# Mutating a minibinder against the protease Prp

The target is the ribosomal processing cysteine protease Prp from Bacillota.

Target sequence: MIKIKIEETNEHIHIEVKGHANYNIVGQDIVCSAISALLQTLCYSLEELTIDKVNVSLESGNSFVSIYKPHCKSRTLVGSFFIGCREIANLYSDYVEVVKTKDE

Starting binder: SSKSPEELLEEFEEAVEELEDIGDKDDGKALAKLFKEMIKELKEAAEENEDSEEIQKAVKALAKAGIKNAKALIKELKKEAG

The predicted pose of the binder on its target:
């Protein structure tokens, strides 16, 4: 199972993507590949479209993204990532779990 | 939900082409490349597993997620281009 955690506060956003979907019907995990593509797109978009400081670690089964003092563009890009991941999790809840929390 | 996996993949390709054409051409190309790799994998999975209801349903869900993500990026790029 892939576990996606998105933690938002006024001062930072932290995203963790851990585990593997193990959706391996024909020797190919298209669910893992799709989540990886959404995550890579998020990281590229943050770098190219925002001025925010971002720390990224993209490793198989253990990735994170940290955004410091995020502005509205970064929050919108993270929202887009969440929407994509949630769509997958709604249909494949045995393989993907997405949790988003806001600390206020 | 009435759309086929093939129809959703075509819609995804169209969104990615729009993304590629908006804003700075190099930035659009880089983002589009990431989505094109996803589309390629989804097409291969759907073609290799035409009789698998489970895979066809997964391809639809993943294509829909990709479309939503790409459309959000298009909105952001249009703000930058305007």
């Amino acid at each position: 199972m892939i576990k996606i955690k998105i933690e938002e506060t006024n001062e930072h956003i932290h995203i963790e993507v851990k585990g593997h979907a193990n959706y391996n019907i024909v020797g190919q995990d298209i669910v893992c590949s799709a989540i990886s593509a959404l995550l890579q797109t998020l990281c590229y978009s943050l770098e190219e479209l925002t001025i925010d400081k971002v720390n990224v670690s993209l490793e198989s089964g253990n990735s994170f993204v940290s955004i410091y003092k995020p502005h509205c563009k970064s929050r919108t890009l993270v929202g887009s990532f969440f929407i994509g991941c949630r769509e997958i999790a709604n249909l494949y809840s045995d393989y993907v779990e997405v949790v988003k929390t806001k600390d206020e | 939900s009435s759309k086929s996996p093939e129809e959703l993949l075509e819609e995804f390709e169209e969104a990615v082409e729009e993304l590629e054409d908006i804003g700075d051409k190099d930035d659009g190309k880089a983002l589009a490349k990431l989505f094109k790799e996803m589309i390629k994998e989804l097409k291969e999975a759907a073609e290799e597993n035409e009789d698998s209801e489970e895979i066809q349903k997964a391809v639809k869900a993943l294509a829909k997620a990709g479309i939503k993500n790409a459309k959000a990026l298009i909105k952001e790029l249009k703000k930058e281009a305007g």

All structures and binding outcomes described here were predicted by computer, and none was measured in the laboratory.

## 1. L34P+F35Y+N69Q

Predicted affinity increased with L34P+F35Y+N69Q, and this design became the parent for further mutations. In binder helix 2, Leu34 had contacted target Gln40 and Thr41, whereas proline met Ala37, Gln40 and Tyr44. Binder Tyr35 kept phenylalanine's contact with target Thr41. In helix 3, binder Gln69 traded asparagine's hydrogen bonds to target Ser80 for one to the target's Leu38 backbone, plausibly through its longer reach. No single mutation can be credited.

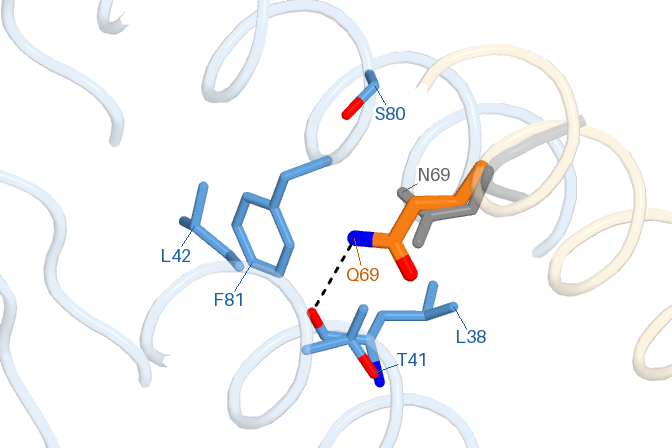
Binder mutation N69Q, old side chain gray and new orange, with target residues including Leu38, Thr41 and Ser80 in blue. In every panel, a dashed line is a polar contact in that particular model; the text goes by what most predictions agree on, which may be fewer bonds.

## 2. L31D+E54I

L31D+E54I was predicted to be very damaging, and the binder could not be placed reliably. Its Leu31, in helix 2, had rested against target Tyr44 and Ser45, while its Glu54, in helix 3, grazed target Tyr23 and Tyr92. Burying aspartate's charge in place of leucine may have been costly.

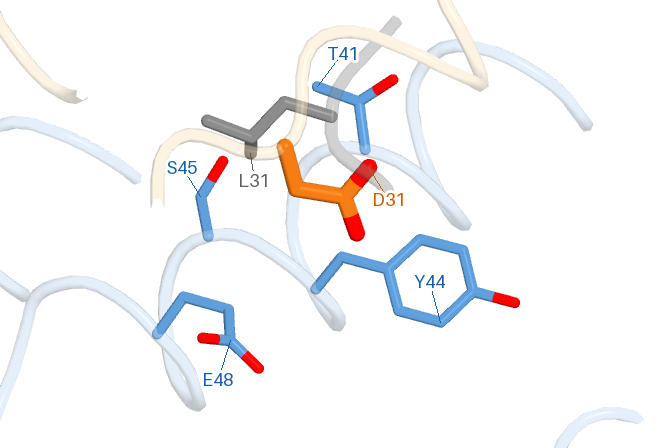
Binder mutation L31D beside target Tyr44, Ser45 and Glu48.

## 3. E41Y+L42V

With E41Y+L42V, predicted affinity decreased sharply and the binding mode became uncertain. In the parent's helix 2, Glu41 had hydrogen-bonded to target Ser33, and binder Leu42 had brushed target Ile30. Both replacements favor helices less, which may have contributed.

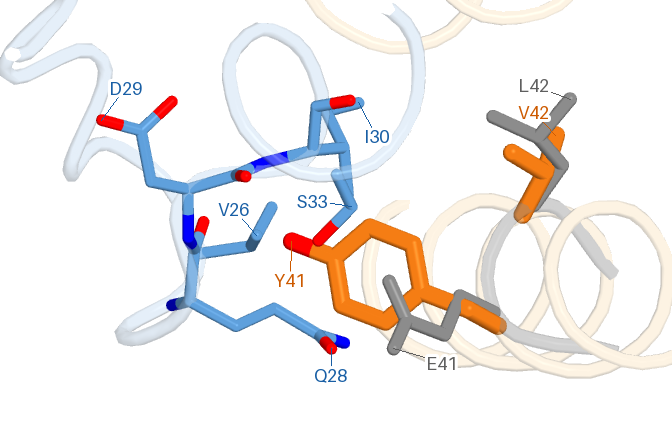
Binder mutations E41Y+L42V, overlaid on the parent's pose, near target Asp29, Ile30 and Ser33.

## 4. P34T+I55V

P34T+I55V decreased predicted affinity, leaving no dependable model of the complex. Binder Pro34 had fitted against target Ala37, Gln40 and Tyr44, and binder Ile55, in helix 3, against target Ile25. Threonine adds polarity and valine shortens reach, so either could have loosened the packing.

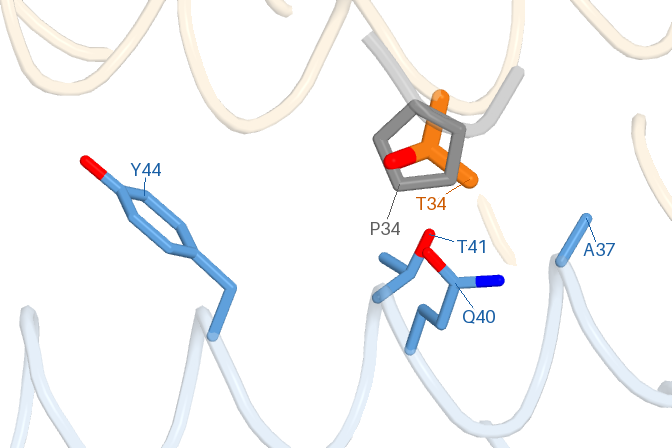
Binder mutation P34T facing target Ala37, Gln40 and Tyr44.

## 5. A45S+E54Y

A large decrease in predicted affinity followed A45S+E54Y, with no convincing bound arrangement. Binder Ala45, in helix 2, had touched target Ile30, a nonpolar partner perhaps ill suited to serine's hydroxyl. Tyrosine also removed the charge of binder Glu54, near target Tyr23 and Tyr92.

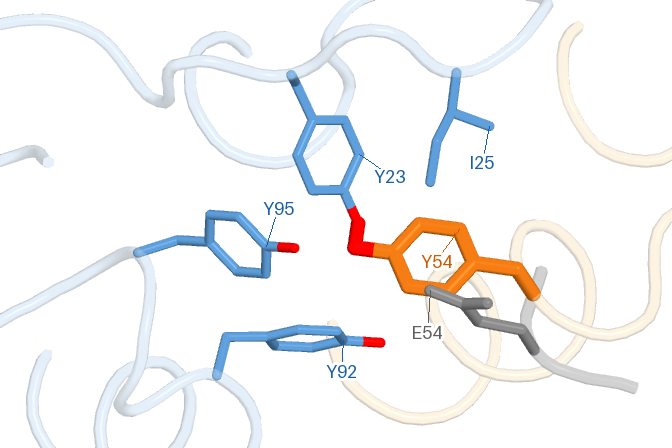
Binder mutation E54Y near target Tyr23, Ile25 and Tyr92.

## 6. I55M+A58I+L73R

The helix 3 mutations I55M+A58I+L73R were predicted to be severely damaging, and their contacts could not be established. Binder Ile55 had met target Ile25, and binder Ala58 had sat against target Tyr23 and Tyr92, where isoleucine might not fit. Arginine at binder position 73 may also have brought charge too near the target's nonpolar Leu77.

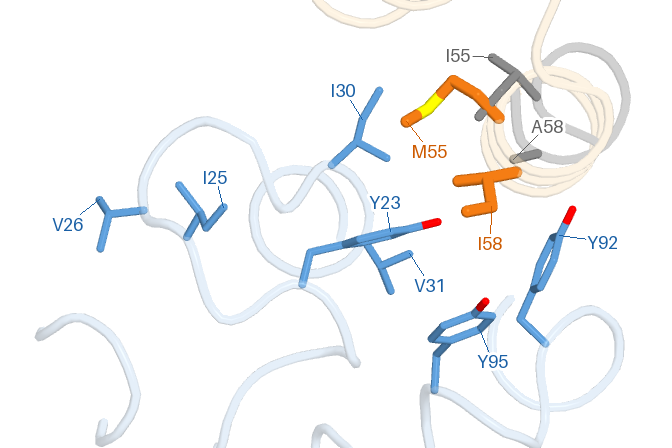
Binder mutations I55M+A58I among target Tyr23, Ile25 and Tyr92.

## 7. A30V+A65Y

Predicted affinity decreased steeply for A30V+A65Y, and no trustworthy complex emerged. Binder Ala30, in helix 2, had only skimmed target Tyr44, but binder Ala65, in helix 3, had nestled against target Gly84, Glu87 and Ile88. Alanine opposite glycine lets helices approach closely, which tyrosine would probably obstruct.

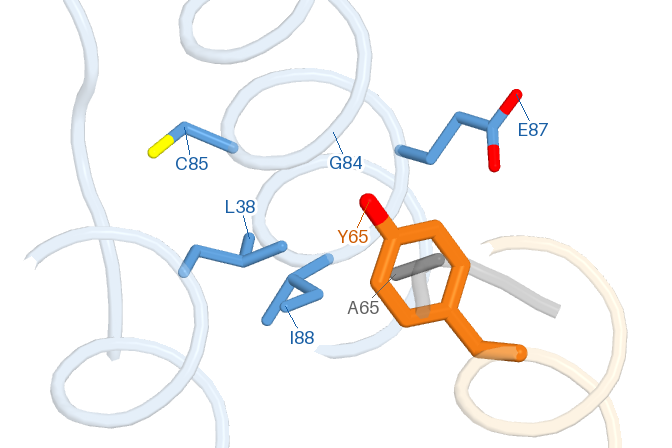
Binder mutation A65Y opposite target Gly84, Glu87 and Ile88.

## 8. E41D+L73I

E41D+L73I was predicted to be advantageous and became the new parent. Binder Asp41 preserved the hydrogen bond to target Ser33 with a shorter, less flexible side chain. Binder Ile73, like leucine, lightly touched target Thr41, Leu77 and Ser80, but exchanged Ser45 for Leu49. These small shifts do not clearly explain the gain.

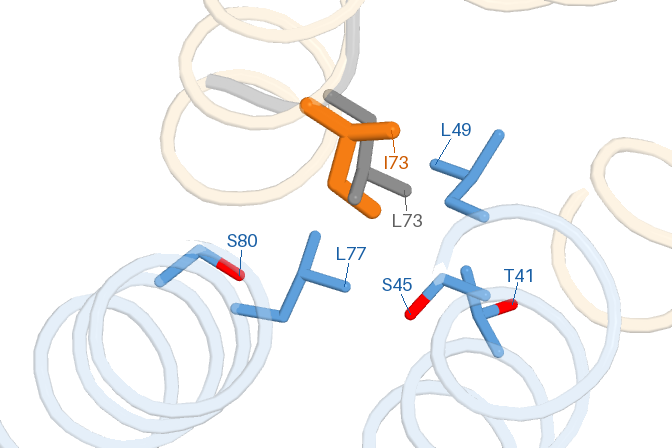
Binder mutation L73I near target Thr41, Leu49, Leu77 and Ser80.

## 9. P34V+L42V+Q69L

P34V+L42V+Q69L greatly decreased predicted affinity and left the binder's placement unresolved. Binder Gln69 had contacted target Leu38, Ser80 and Phe81, and a leucine side chain cannot reproduce its hydrogen bond to the Leu38 backbone. The valines may also have disturbed binder Pro34's site by target Tyr44 and binder Leu42's by target Ile30.

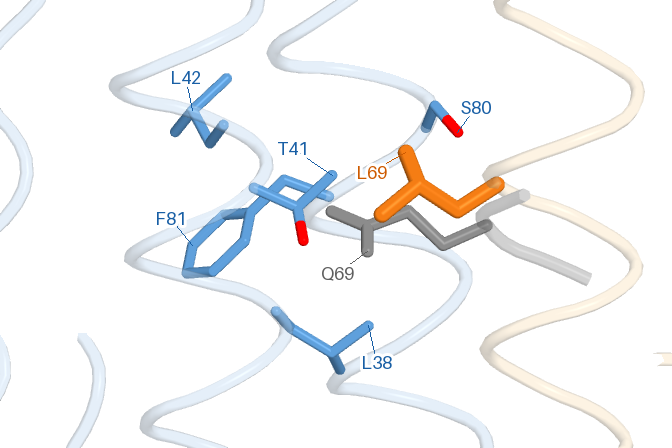
Binder mutation Q69L beside target Leu38, Ser80 and Phe81.

## 10. D27P+E54R+E80L

D27P+E54R+E80L was predicted to be highly damaging. In helix 2, binder Pro27 removed a like charge near target Glu48. In helix 3, binder Arg54 contacted target Tyr23 where glutamate had met Ile25. Binder Leu80 touched target Leu49 and Lys73 but lacked glutamate's salt bridge to that lysine, one possible cause of the decline.

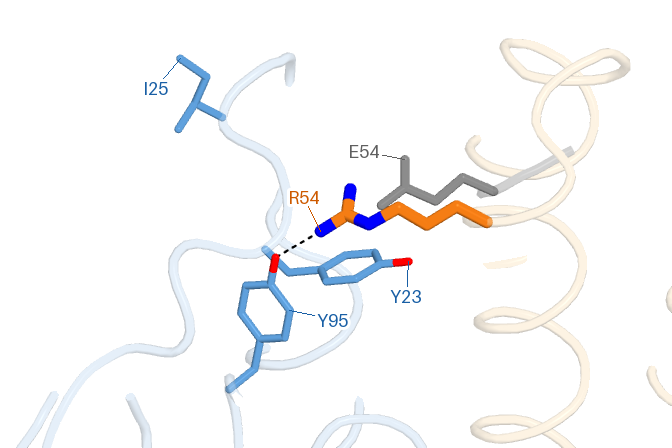
Binder mutation E54R with target Tyr23, Ile25 and Tyr95.

## 11. E54L

E54L alone produced a large decrease in predicted affinity. Binder Glu54 had leaned on target Ile25, whereas leucine only grazed target Tyr92. Greater hydrophobicity brought no extra packing, suggesting that this position suits a polar, acidic side chain.

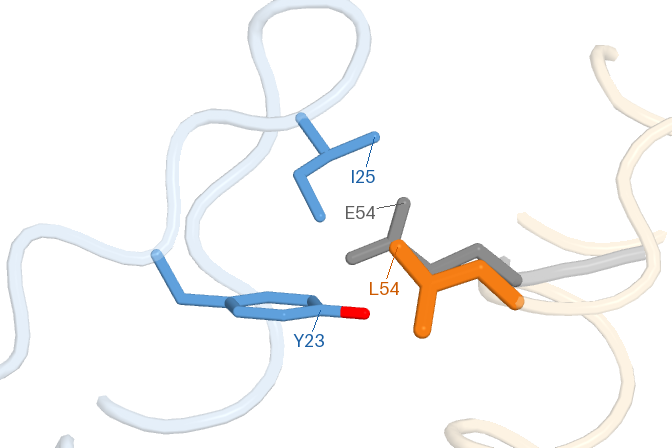
Binder mutation E54L near target Tyr23 and Ile25.

## 12. L42D

Predicted affinity decreased markedly with L42D. Binder Leu42 had packed against target Ile30, which aspartate scarcely reached. A new contact between binder Gln69 and target Thr41 did not compensate. Together with the two valine designs, this suggests that leucine's length and nonpolar character both matter.

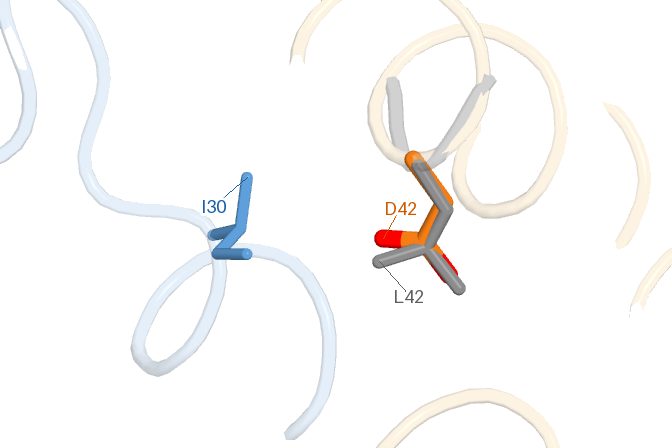
Binder mutation L42D next to target Ile30.

## 13. L31I

L31I greatly increased predicted affinity, and this design became the parent. Binder Leu31 had contacted target Tyr44 and Ser45. Isoleucine kept both, added target Glu48 and Leu49, and gained a backbone hydrogen bond to target Thr41. Elsewhere, binder Ile73 settled against target Leu77, while binder Asp41 lost its hydrogen bond to target Ser33. Because leucine and isoleucine are isomers, the benefit probably came from shape, with branching nearer the backbone fitting this surface better.

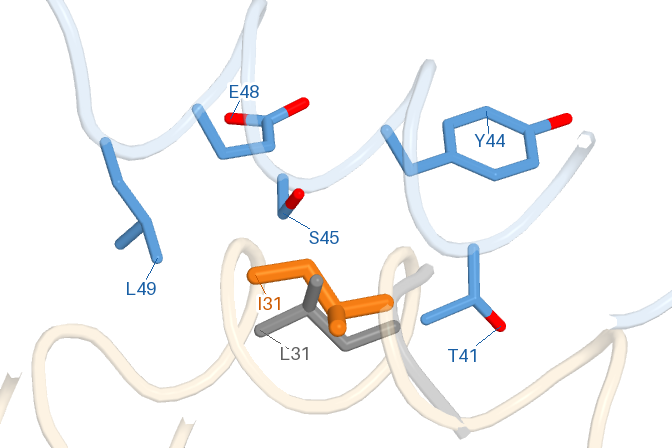
Binder mutation L31I among target Thr41, Tyr44, Ser45, Glu48 and Leu49.

## 14. D27R+Q69G

D27R+Q69G was predicted to be strongly damaging. Binder Arg27 replaced a like-charge pairing with a salt bridge to target Glu48. However, binder Gly69 gave up glutamine's hydrogen bond and packing, retaining only a faint contact with target Ser80, and binder Ile31 lost its interactions with target Thr41 and Tyr44. These losses probably outweighed any electrostatic benefit.

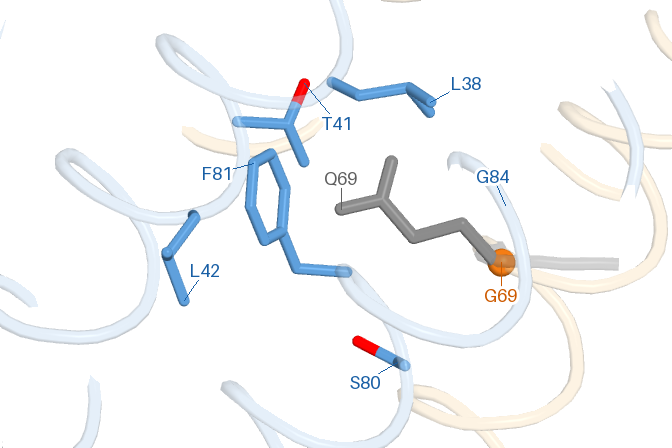
Binder mutation Q69G near target Leu38, Ser80 and Phe81.

## 15. D26G+N49H+L77M

D26G+N49H+L77M was predicted to be tolerated but about neutral, so the parent was retained. Binder position 26, in helix 2, made no lasting target contact as either residue. The binder's loop residue His49 newly reached target Val26, and its Met77, in helix 3, preserved leucine's contact with target Leu49.

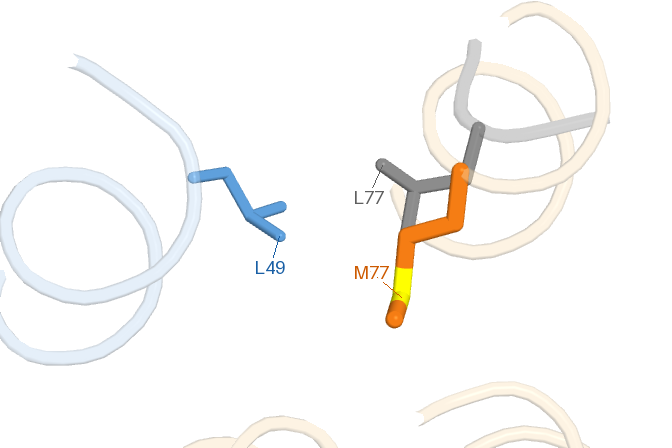
Binder mutation L77M beside target Leu49.

## 16. D41L+E54V

D41L+E54V brought a steep decrease in predicted affinity. Binder Leu41, like aspartate, hardly touched target Ser33. Binder Glu54 had packed against and hydrogen-bonded to target Tyr23, and valine did both, bonding through the backbone. The contacts explain little, although losing two acidic groups may have mattered.

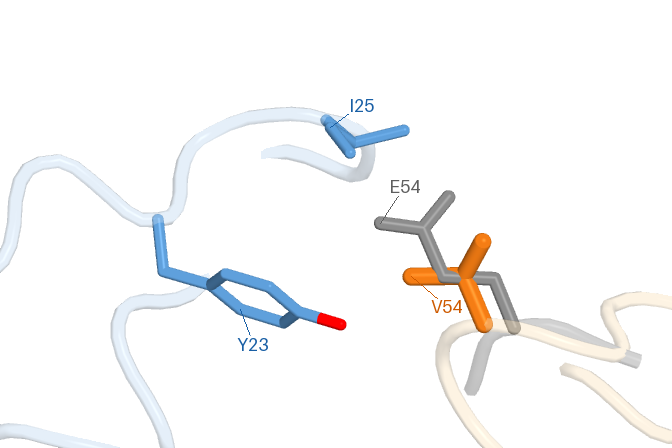
Binder mutation E54V with target Tyr23 and Ile25.

## 17. D41H+I73K+E80A

Predicted affinity decreased heavily with D41H+I73K+E80A, and no reliable binding mode remained. Binder Asp41 had made little contact. Lysine put charge where binder Ile73 had met target Leu77, and alanine could not sustain binder Glu80's salt bridge to target Lys73. Either change could have contributed.

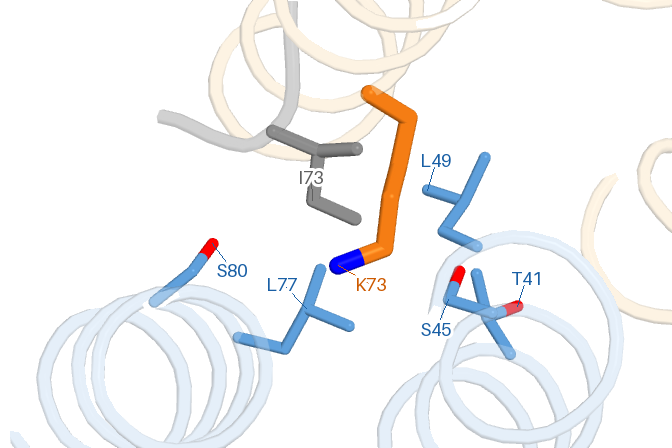
Binder mutation I73K near target Leu49, Leu77 and Ser80.

## 18. I73Y

I73Y was predicted to be very damaging. Binder Tyr73 kept isoleucine's contact with target Leu77 and added Thr41 and Ser80, but binder Ala30 and Lys68 lost target Tyr44 and Ile83, respectively. The bulky ring may have gained local contacts at the expense of the wider fit.

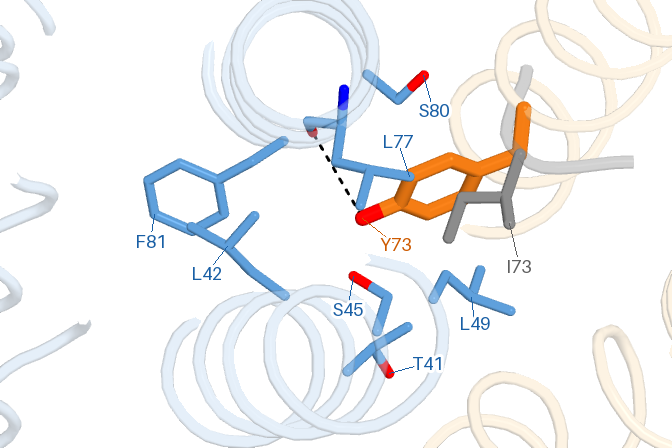
Binder mutation I73Y among target Thr41, Leu77 and Ser80.

## 19. N49H

N49H left predicted affinity essentially unchanged and was not carried forward. Binder Asn49 had no steady target partner, while histidine again touched target Val26. An extra contact from a possibly flexible loop apparently added little.

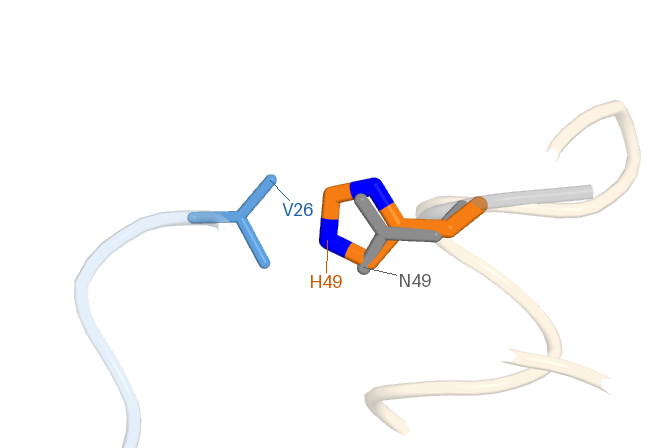
Binder mutation N49H beside target Val26.

## The resulting binder

Design 13 was the best overall, carrying L31I+P at position 34 from L34P, together with F35Y+E41D+N69Q+L73I. Its predicted affinity was far above that of the starting binder, and its interface was modelled with confidence.

Final binder: SSKSPEELLEEFEEAVEELEDIGDKDDGKAIAKPYKEMIKDLKEAAEENEDSEEIQKAVKALAKAGIKQAKAIIKELKKEAG

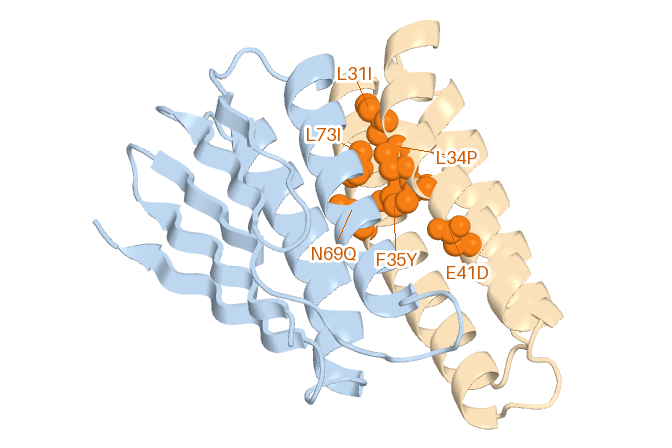
The final complex, with the target pale blue, the binder pale orange and the mutated side chains as orange spheres.

## What Prp wants from a binder

The predictions favor close packing by binder helices 2 and 3. The clearest gain was isoleucine at binder position 31, against target Tyr44, Ser45, Glu48 and Leu49. Single mutations also support keeping binder Leu42 near target Ile30, binder Glu54 near target Tyr23, and a medium-sized aliphatic residue at binder position 73, against target Leu77.

Evidence from combined mutations is less direct. It favors binder Pro34, Tyr35 and an acidic residue at 41, plus a glutamine at 69 that can hydrogen-bond to the target's Leu38 backbone. It also favors small side chains at binder positions 58 and 65, and the salt bridge from binder Glu80 to target Lys73. Binder Met38 and Leu62 supplied nonpolar packing, and binder Lys68 paired with target Glu87, but these three were never varied.

The predictions argue against putting charge at binder positions 31, 42 or 73, adding bulk at 58, 65 or 73, or making 54 hydrophobic. They reward an added contact less reliably than a good fit across the whole interface.